# Minibinder design review: an AraC-type arabinose-binding domain

Target, a bacterial AraC-type arabinose-binding and dimerisation domain: MAETQNDPLLPGYSFNAHLVTGLTPIEAQGYLDFFIDRPLGMKGYILNLTIRGEGVINNHGEQFVCRPGDMLLFPPGEIHHYGRHPDASEWYHQWVYFRPRAYWHEWLNWPTIFAQTGFFRPDEQWQARFGELFGQIVDAGQGRGAIPNCWR

Starting design, a 68-residue helical minibinder: SVEEIIRDLRDMLRAATTPESQRAVYEYFKLLLPILEAYYLRNKGGKDPEVQRIIREIRKLIRELERR

Modelled complex:
Amino acid sequence: MAETQNDPLLPGYSFNAHLVTGLTPIEAQGYLDFFIDRPLGMKGYILNLTIRGEGVINNHGEQFVCRPGDMLLFPPGEIHHYGRHPDASEWYHQWVYFRPRAYWHEWLNWPTIFAQTGFFRPDEQWQARFGELFGQIVDAGQGRGAIPNCWR
Amino acid sequence: SVEEIIRDLRDMLRAATTPESQRAVYEYFKLLLPILEAYYLRNKGGKDPEVQRIIREIRKLIRELERR
């Protein structure tokens, strides 16, 4: 079957664009309650922000639990194996898939939790700001937001 | 260099003449903000003037797009 899935929250989406965004609202036993499993990663980056609940990230026998306010950065080729933490009722996270220009490289060299998975948890005073910024990215990617819909 | 980066950002906005390209550039600028703000907070005690300058330019370009 050659048909590409059109929902980036579901398996089979191709990620051919340079920028794809989404909000993944996982509820326990909901239709999105499955693990993302990309053992060879992707060609681009994923930057995500946890906003509700808890997620679990696995890599080569290591495990990290992400909580609201945590940001993760998966560089090209990094293993993707993550989903809702089994003890949490939900995991809501916003994310962006992107392919950067060369000069972004320095900005994307984050401290890692394991392998090459980057991690940043801003101080509490900044967490609302990052939530706002990510929300705006997701809104813009869905054709909503501040910029007028010039193609109406 | 900072100058080259700022020139590239301005050139992207200038070249965005269609609704589709303007939306793409807007999404691109919106993506850069959390990346750069995270970098700014993590480096040089959160006081790197070069990074701050890039962030200010991106905010200005976003505001320009939002006035349409």

The site was a largely hydrophobic surface, with target strand residues L19, V96, F98 and F120 lying alongside helical residues including W104, W107, F130, L133 and I137. It also held the charged R101, E106 and R129. The binder's second helix supplied most of the starting contacts, while its first helix reached target R101, Y103 and W107.

All structures and binding effects described here come from computational prediction, not from experiment.

## 1. P34D

Binder P34, in the second helix, sat against target F130, L133 and I137. With aspartate there, predicted affinity fell sharply, and the mutation was dropped. D34 still reached F130 and L133 but lost I137, and the binder moved on the target. Placing a carboxylate among hydrophobic side chains probably cost hydration with nothing in return.

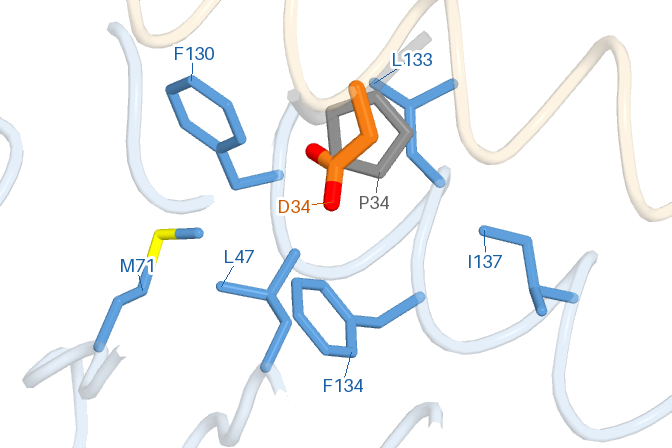
P34D near target F130, L133 and I137, with the old side chain in gray, the new one in orange and target residues in blue. Only one of the repeated predictions is pictured each time, with dashes for its possible hydrogen bonds; the discussion ignores those that don't recur across predictions.

## 2. L41A

Late in the second helix, binder L41 met target F120, W126 and F130. The alanine candidate was predicted to bind worse and was set aside. A41 kept F120 and W126 but lost F130, and the binder settled differently. A methyl group seems too small to fill this aromatic cluster.

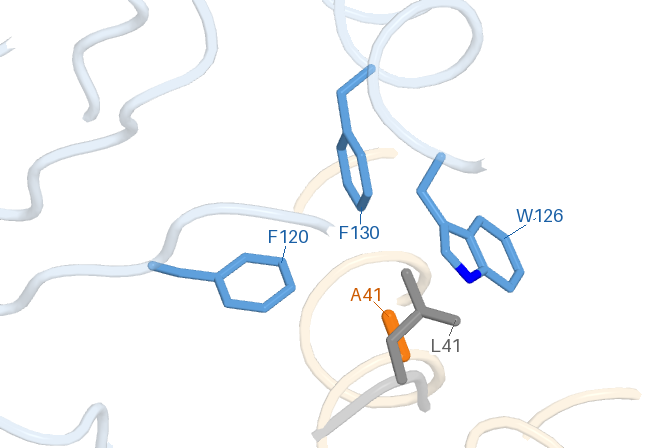
L41A with target F120, W126 and F130.

## 3. D8K

Binder D8, in the first helix, formed a salt bridge with target R101 and both touched and hydrogen-bonded to Y103. Reversing its charge had a strongly negative predicted effect and was not kept. The binder adopted another orientation, in which K8 had no consistent partner. Repulsion between lysine and R101 is a plausible cause.

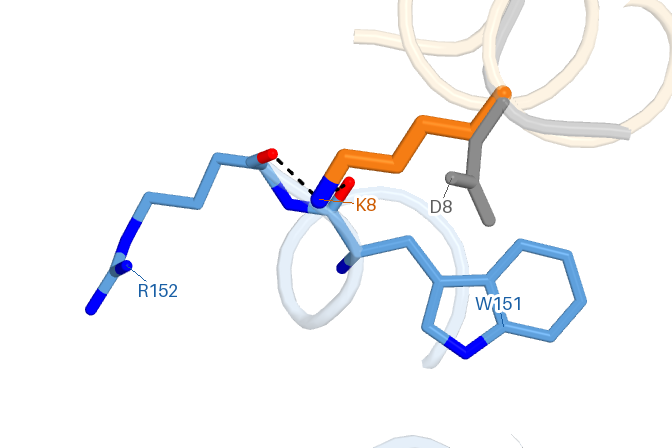
D8K near target W151 and R152, with the old binder overlaid on the new pose.

## 4. Y28I

Binder Y28, in the second helix, rested against target R101 and W104 and hydrogen-bonded to both. The isoleucine candidate ranked far worse, leaving the starting design in place. The binder docked differently, with I28 over at target F120, W126 and F130. In this sequence, tyrosine's ring and hydrogen bonds may have helped fix the orientation.

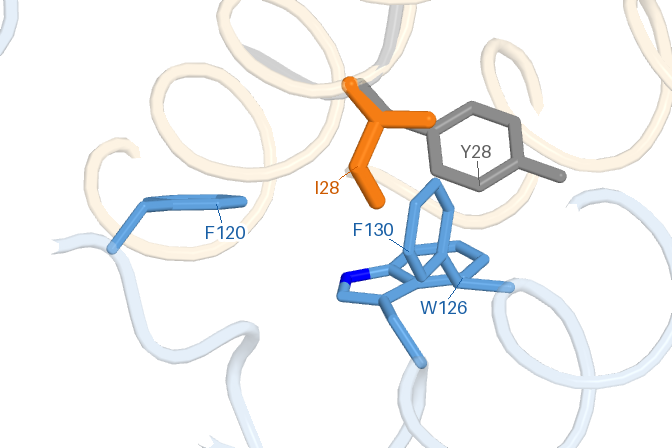
Y28I with target F120, W126 and F130, with the old binder overlaid on the new pose.

## 5. L31F

Binder L31 reached from the middle of the second helix to target V96, F98, W104 and I137. Phenylalanine was predicted to be harmful and was rejected. F31 added target L19 and L47, but the binder was displaced, and its Y26, E27 and L33 each lost a contact. The ring probably demanded more room than the pocket offered.

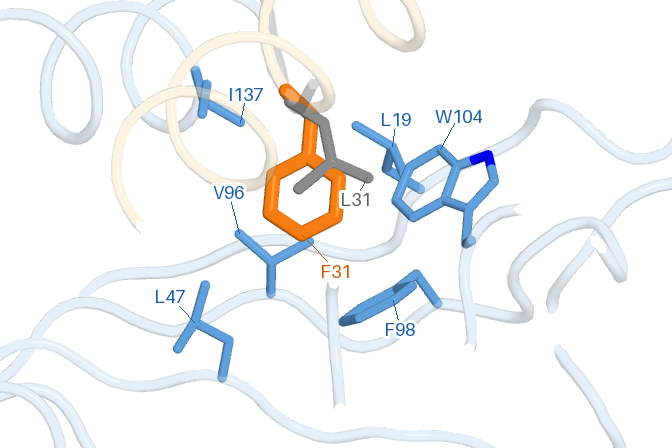
L31F among target L19, L47, V96, F98, W104 and I137.

## 6. E27I

Binder E27, one turn earlier, lay against target L19 and A140. With isoleucine, predicted affinity rose, and this candidate became the best design so far. I27 had the same partners, so the likely gain was chemical: a hydrocarbon side chain suits these nonpolar neighbors better than an acid. Binder I54, in the third helix, also came into contact with target W107.

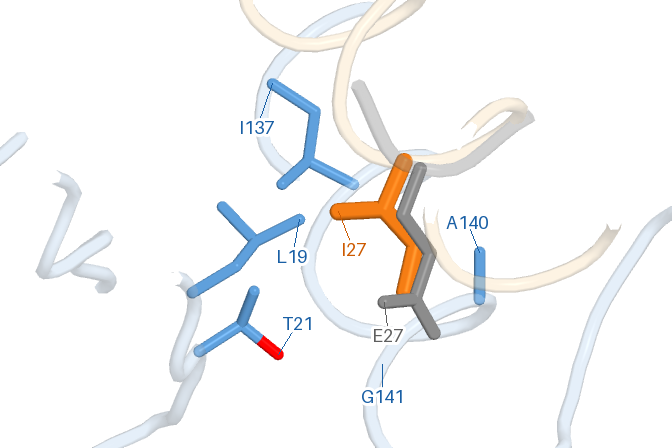
E27I with target L19, T21, I137, A140 and G141.

## 7. Y28M

In the E27I design, binder Y28 still touched target R101 and W104 and hydrogen-bonded to W104. Methionine ranked far worse and was discarded. No reliable binding arrangement emerged, so there were no new contacts to interpret. This sequence, too, may have depended on tyrosine for its orientation.

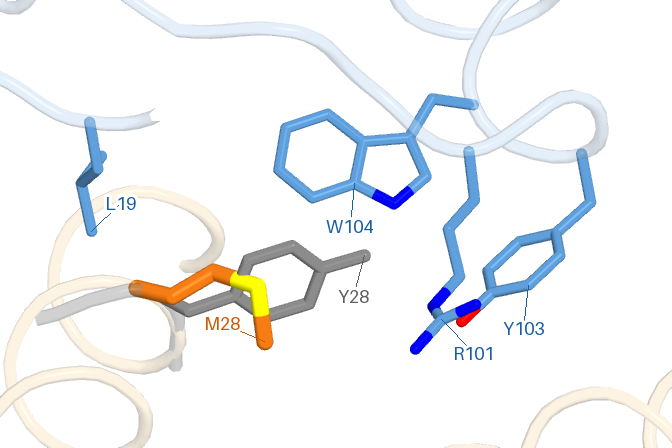
Y28M near target L19, R101, Y103 and W104, with the variant overlaid on the earlier design's pose.

## 8. D8E and Y40N

Binder D8 held its salt bridge to target R101 and hydrogen bond to Y103, while binder Y40 had no regular contact with the target. The paired mutations were predicted to be harmless but brought no gain, so neither was retained. E8 only lay against Y103, and N40 remained unengaged. The salt bridge between binder E37 and target R129 also disappeared, suggesting that neither bridge was essential here.

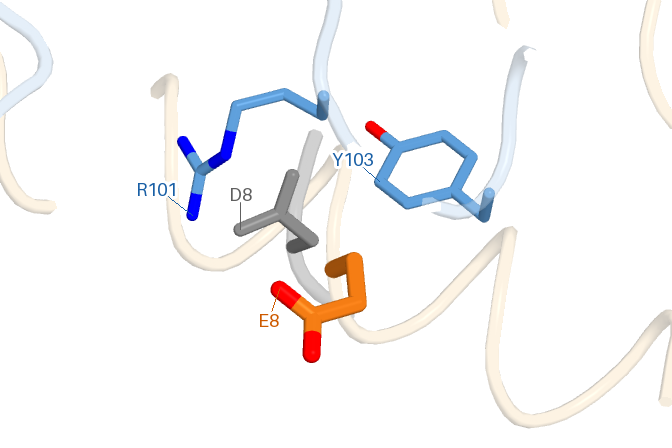
D8E with target R101 and Y103.

## 9. R23S and E37D

Binder R23 hydrogen-bonded to the backbone of target A140 and G141 and touched G143. Farther along the second helix, E37 paired with target R129 and leaned on F130. Shortening both made predicted affinity drop steeply, and the candidate was abandoned. S23 lost hold of the target, and the binder repositioned, with D37 now at target R101, Y103 and W104. Lost reach at either position could be responsible.

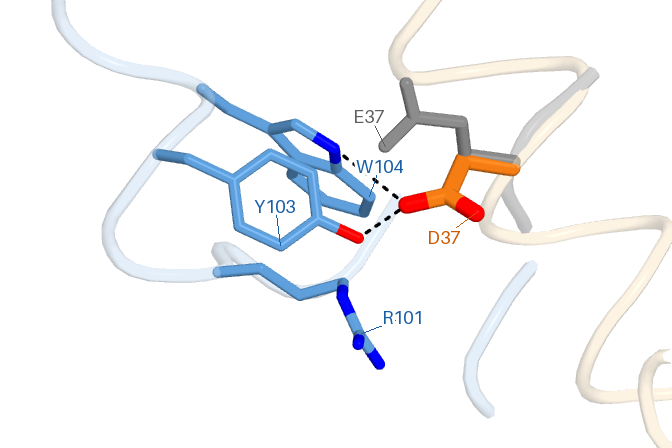
E37D with target R101, Y103 and W104, with the old binder overlaid on the new pose.

## 10. P34I

Binder P34 still faced target F130, L133 and I137. The predicted effect of isoleucine was positive, and P34I joined E27I in the best design so far. I34 kept F130 and L133 and exchanged I137 for F134, while binder K30 picked up L133 and I137. Unlike aspartate, isoleucine matches this greasy patch, and removing a mid-helix proline may also have steadied the backbone.

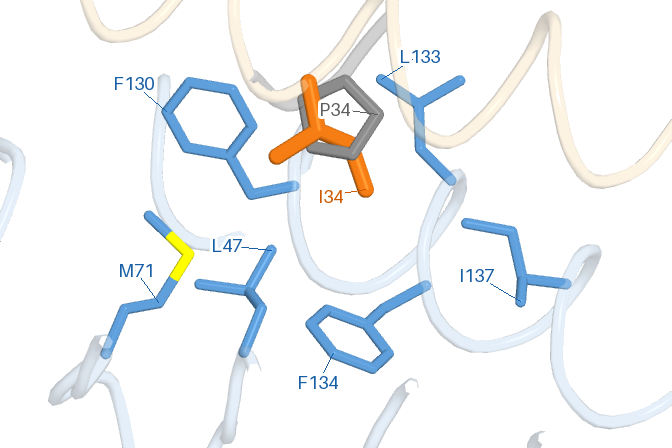
P34I with target F130, L133, F134 and I137.

## 11. Y26F

Binder Y26, in the second helix, touched target A140. The phenylalanine candidate ranked about the same and was not adopted. F26 kept A140 and also met Q136. The tyrosine hydroxyl apparently contributed little.

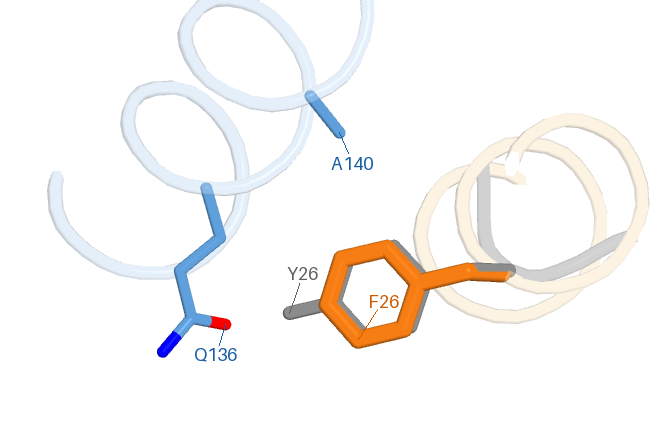
Y26F with target Q136 and A140.

## 12. Y28I and A38G

Binder Y28 now contacted target W104 and W151, retaining its hydrogen bond to W104, and binder A38 touched target F120. The double mutant was predicted to bind better, and both mutations were carried forward. I28 nestled against target L19, W104 and W151, G38 only grazed F120 and F130, and binder I27 gained target T21.

Y28I alone had ranked far worse in the starting design. Here, I27 and I34 may have held the helix well enough to free position 28 for purely hydrophobic contact, or G38 may have let it seat differently. Neither mutation was tested alone in this background, so neither can take the credit.

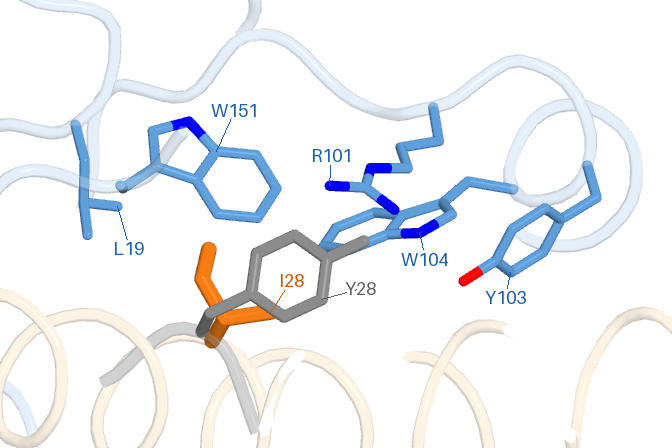
Y28I with target L19, R101, Y103, W104 and W151.

## 13. R42M

Binder R42, near the end of the second helix, lay along target W110 and F120. Methionine left predicted affinity essentially unchanged, so arginine stayed. M42 kept both partners and added P111. The position probably relied on a long aliphatic chain more than on charge.

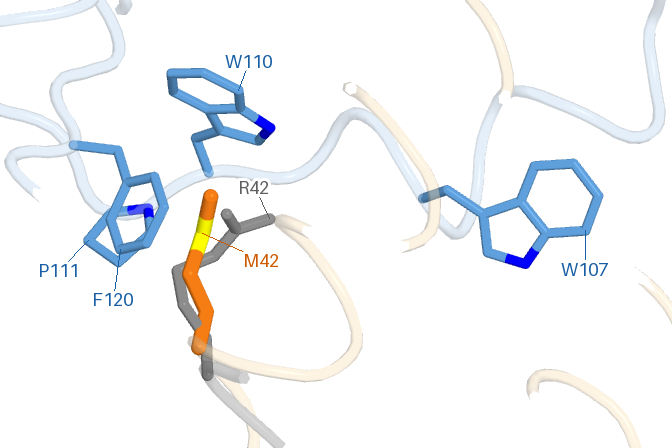
R42M with target W107, W110, P111 and F120.

## 14. I34P and R59E

Binder I34 contacted target F130, L133 and F134, while R59, in the third helix, sat near the like-charged target R129. Together the mutations were predicted to be very harmful and were rejected. The binder moved, taking P34 to target W151, and E59 found no lasting partner. Restoring proline is the likelier cause, given the earlier gain from P34I, but R59E was never tested separately.

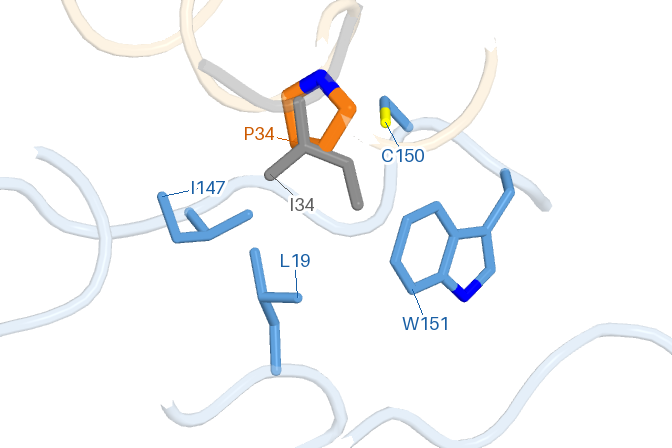
I34P near target L19, I147, C150 and W151, with the old binder overlaid on the new pose.

## 15. R42P

Binder R42, with its contacts to target W110 and F120, was changed to proline. This candidate ranked worse and was dropped. P42 no longer engaged the target. Binder Y39 gained contacts around target N109 to P111, but binder I34 lost target F130 and I35 lost F98. Proline lacks the reach of arginine or methionine and may also have distorted the helix.

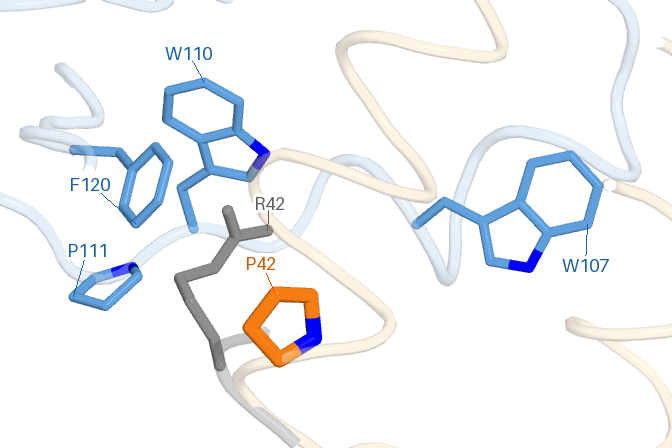
R42P with target W107, W110, P111 and F120.

## 16. E20A and L33Y

In the second helix, binder E20 touched target loop residue P148, and L33 touched target L133. Predicted affinity fell with the pair, and neither was kept. A20 lost P148, Y33 stayed against L133, and the salt bridge from binder E37 to target R129 vanished. The contacts do not reveal which mutation mattered.

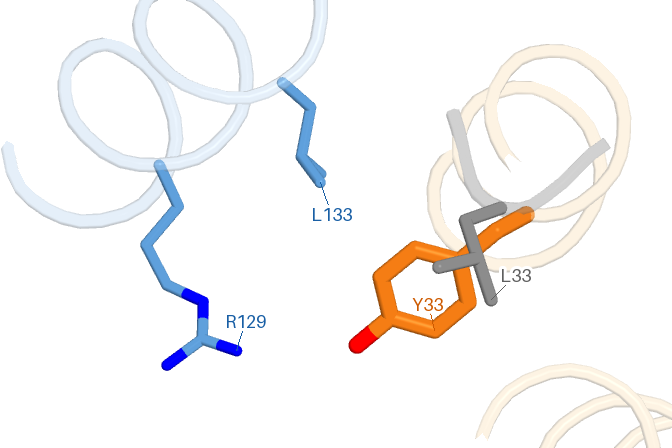
L33Y with target R129 and L133.

## 17. L31Y

In the best design so far, binder L31 sat against target F98 and W104. The tyrosine candidate was predicted to bind far worse and was discarded. The prediction gave no dependable placement for the binder. As with phenylalanine, the ring was probably too bulky, and burying a hydroxyl may have added to the cost.

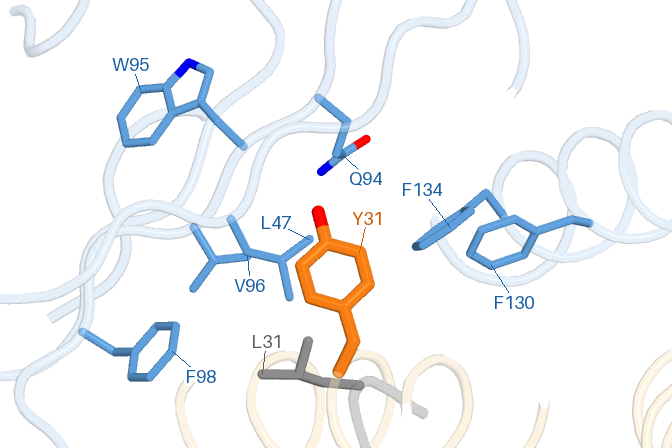
L31Y with target L47, V96, F98, F130 and F134.

## 18. E20Q

Binder E20, beside target P148, was replaced by its neutral counterpart. The predicted effect was neutral, and glutamate was retained. Q20 kept the P148 contact, suggesting that charge mattered little at this edge.

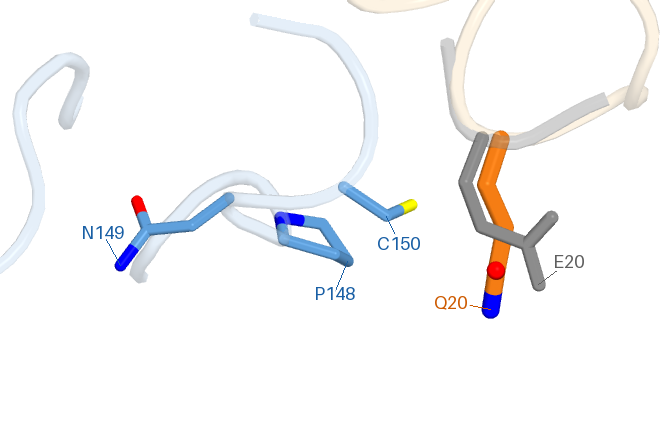
E20Q with target P148, N149 and C150.

## 19. D8V

Binder D8 still paired with target R101 and hydrogen-bonded to Y103. Valine was predicted to be harmless, without improving the design, and was not taken up. V8 touched only Y103, and binder M12 lost target R101. The salt bridge thus appeared dispensable, which suggests that the earlier lysine suffered more from its positive charge than from removing the acid.

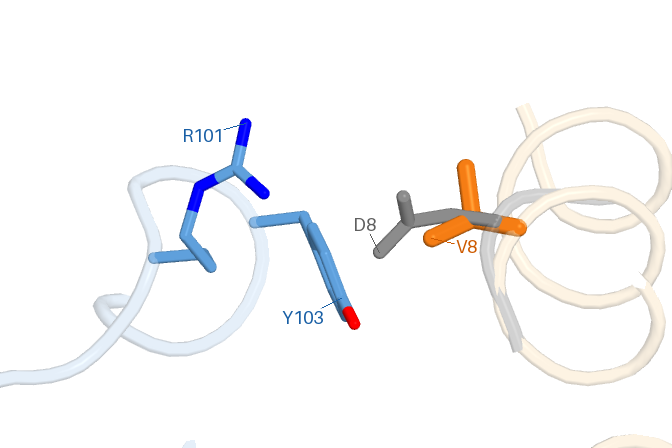
D8V with target R101 and Y103.

## The final design and what the target favors

The best design overall was candidate 12, carrying E27I, Y28I, P34I and A38G. It ranked far better than the start, and its interface was predicted with confidence.

Final sequence: SVEEIIRDLRDMLRAATTPESQRAVYIIFKLLLIILEGYYLRNKGGKDPEVQRIIREIRKLIRELERR

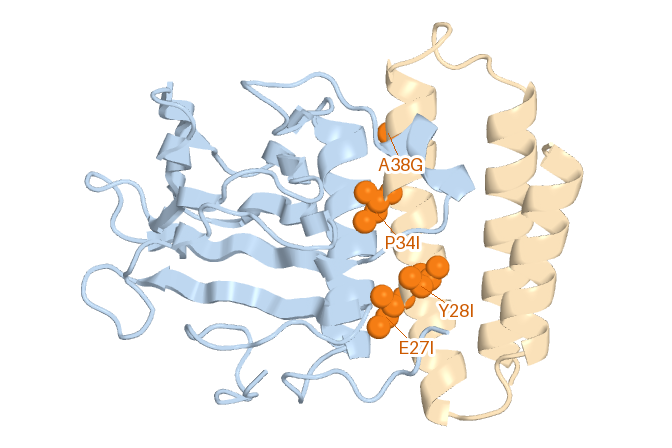
The final complex, with the target in pale blue, the binder in pale orange and side chains that differ from the start as orange spheres.

The predictions favored a helix presenting a continuous aliphatic face. They preferred isoleucine at binder position 27, against target L19, T21 and A140, and at 34, against F130, L133 and F134. Leucine was favored over aromatic rings at 31, beside target F98 and W104, and over alanine at 41, among F120, W126 and F130. Binder I5, L32, I35, L36 and Y39 covered the region around target W107 but were never varied.

Position 28 depended on context: tyrosine was favored in the early designs, and isoleucine ranked well only alongside I27, I34 and G38. The edges were more tolerant, accepting a long charged or uncharged chain at 42, either tested ring at 26, glutamine at 20, and an acid or valine at 8.

The predictions disfavored lysine at binder position 8 near target R101, aspartate at 34, and proline at 34 or 42, as well as shortening 23 and 37 together or combining E20A with L33Y. Overall, they favored hydrophobic side chains sized to their pockets, while extra contacts alone did not reliably improve predicted binding.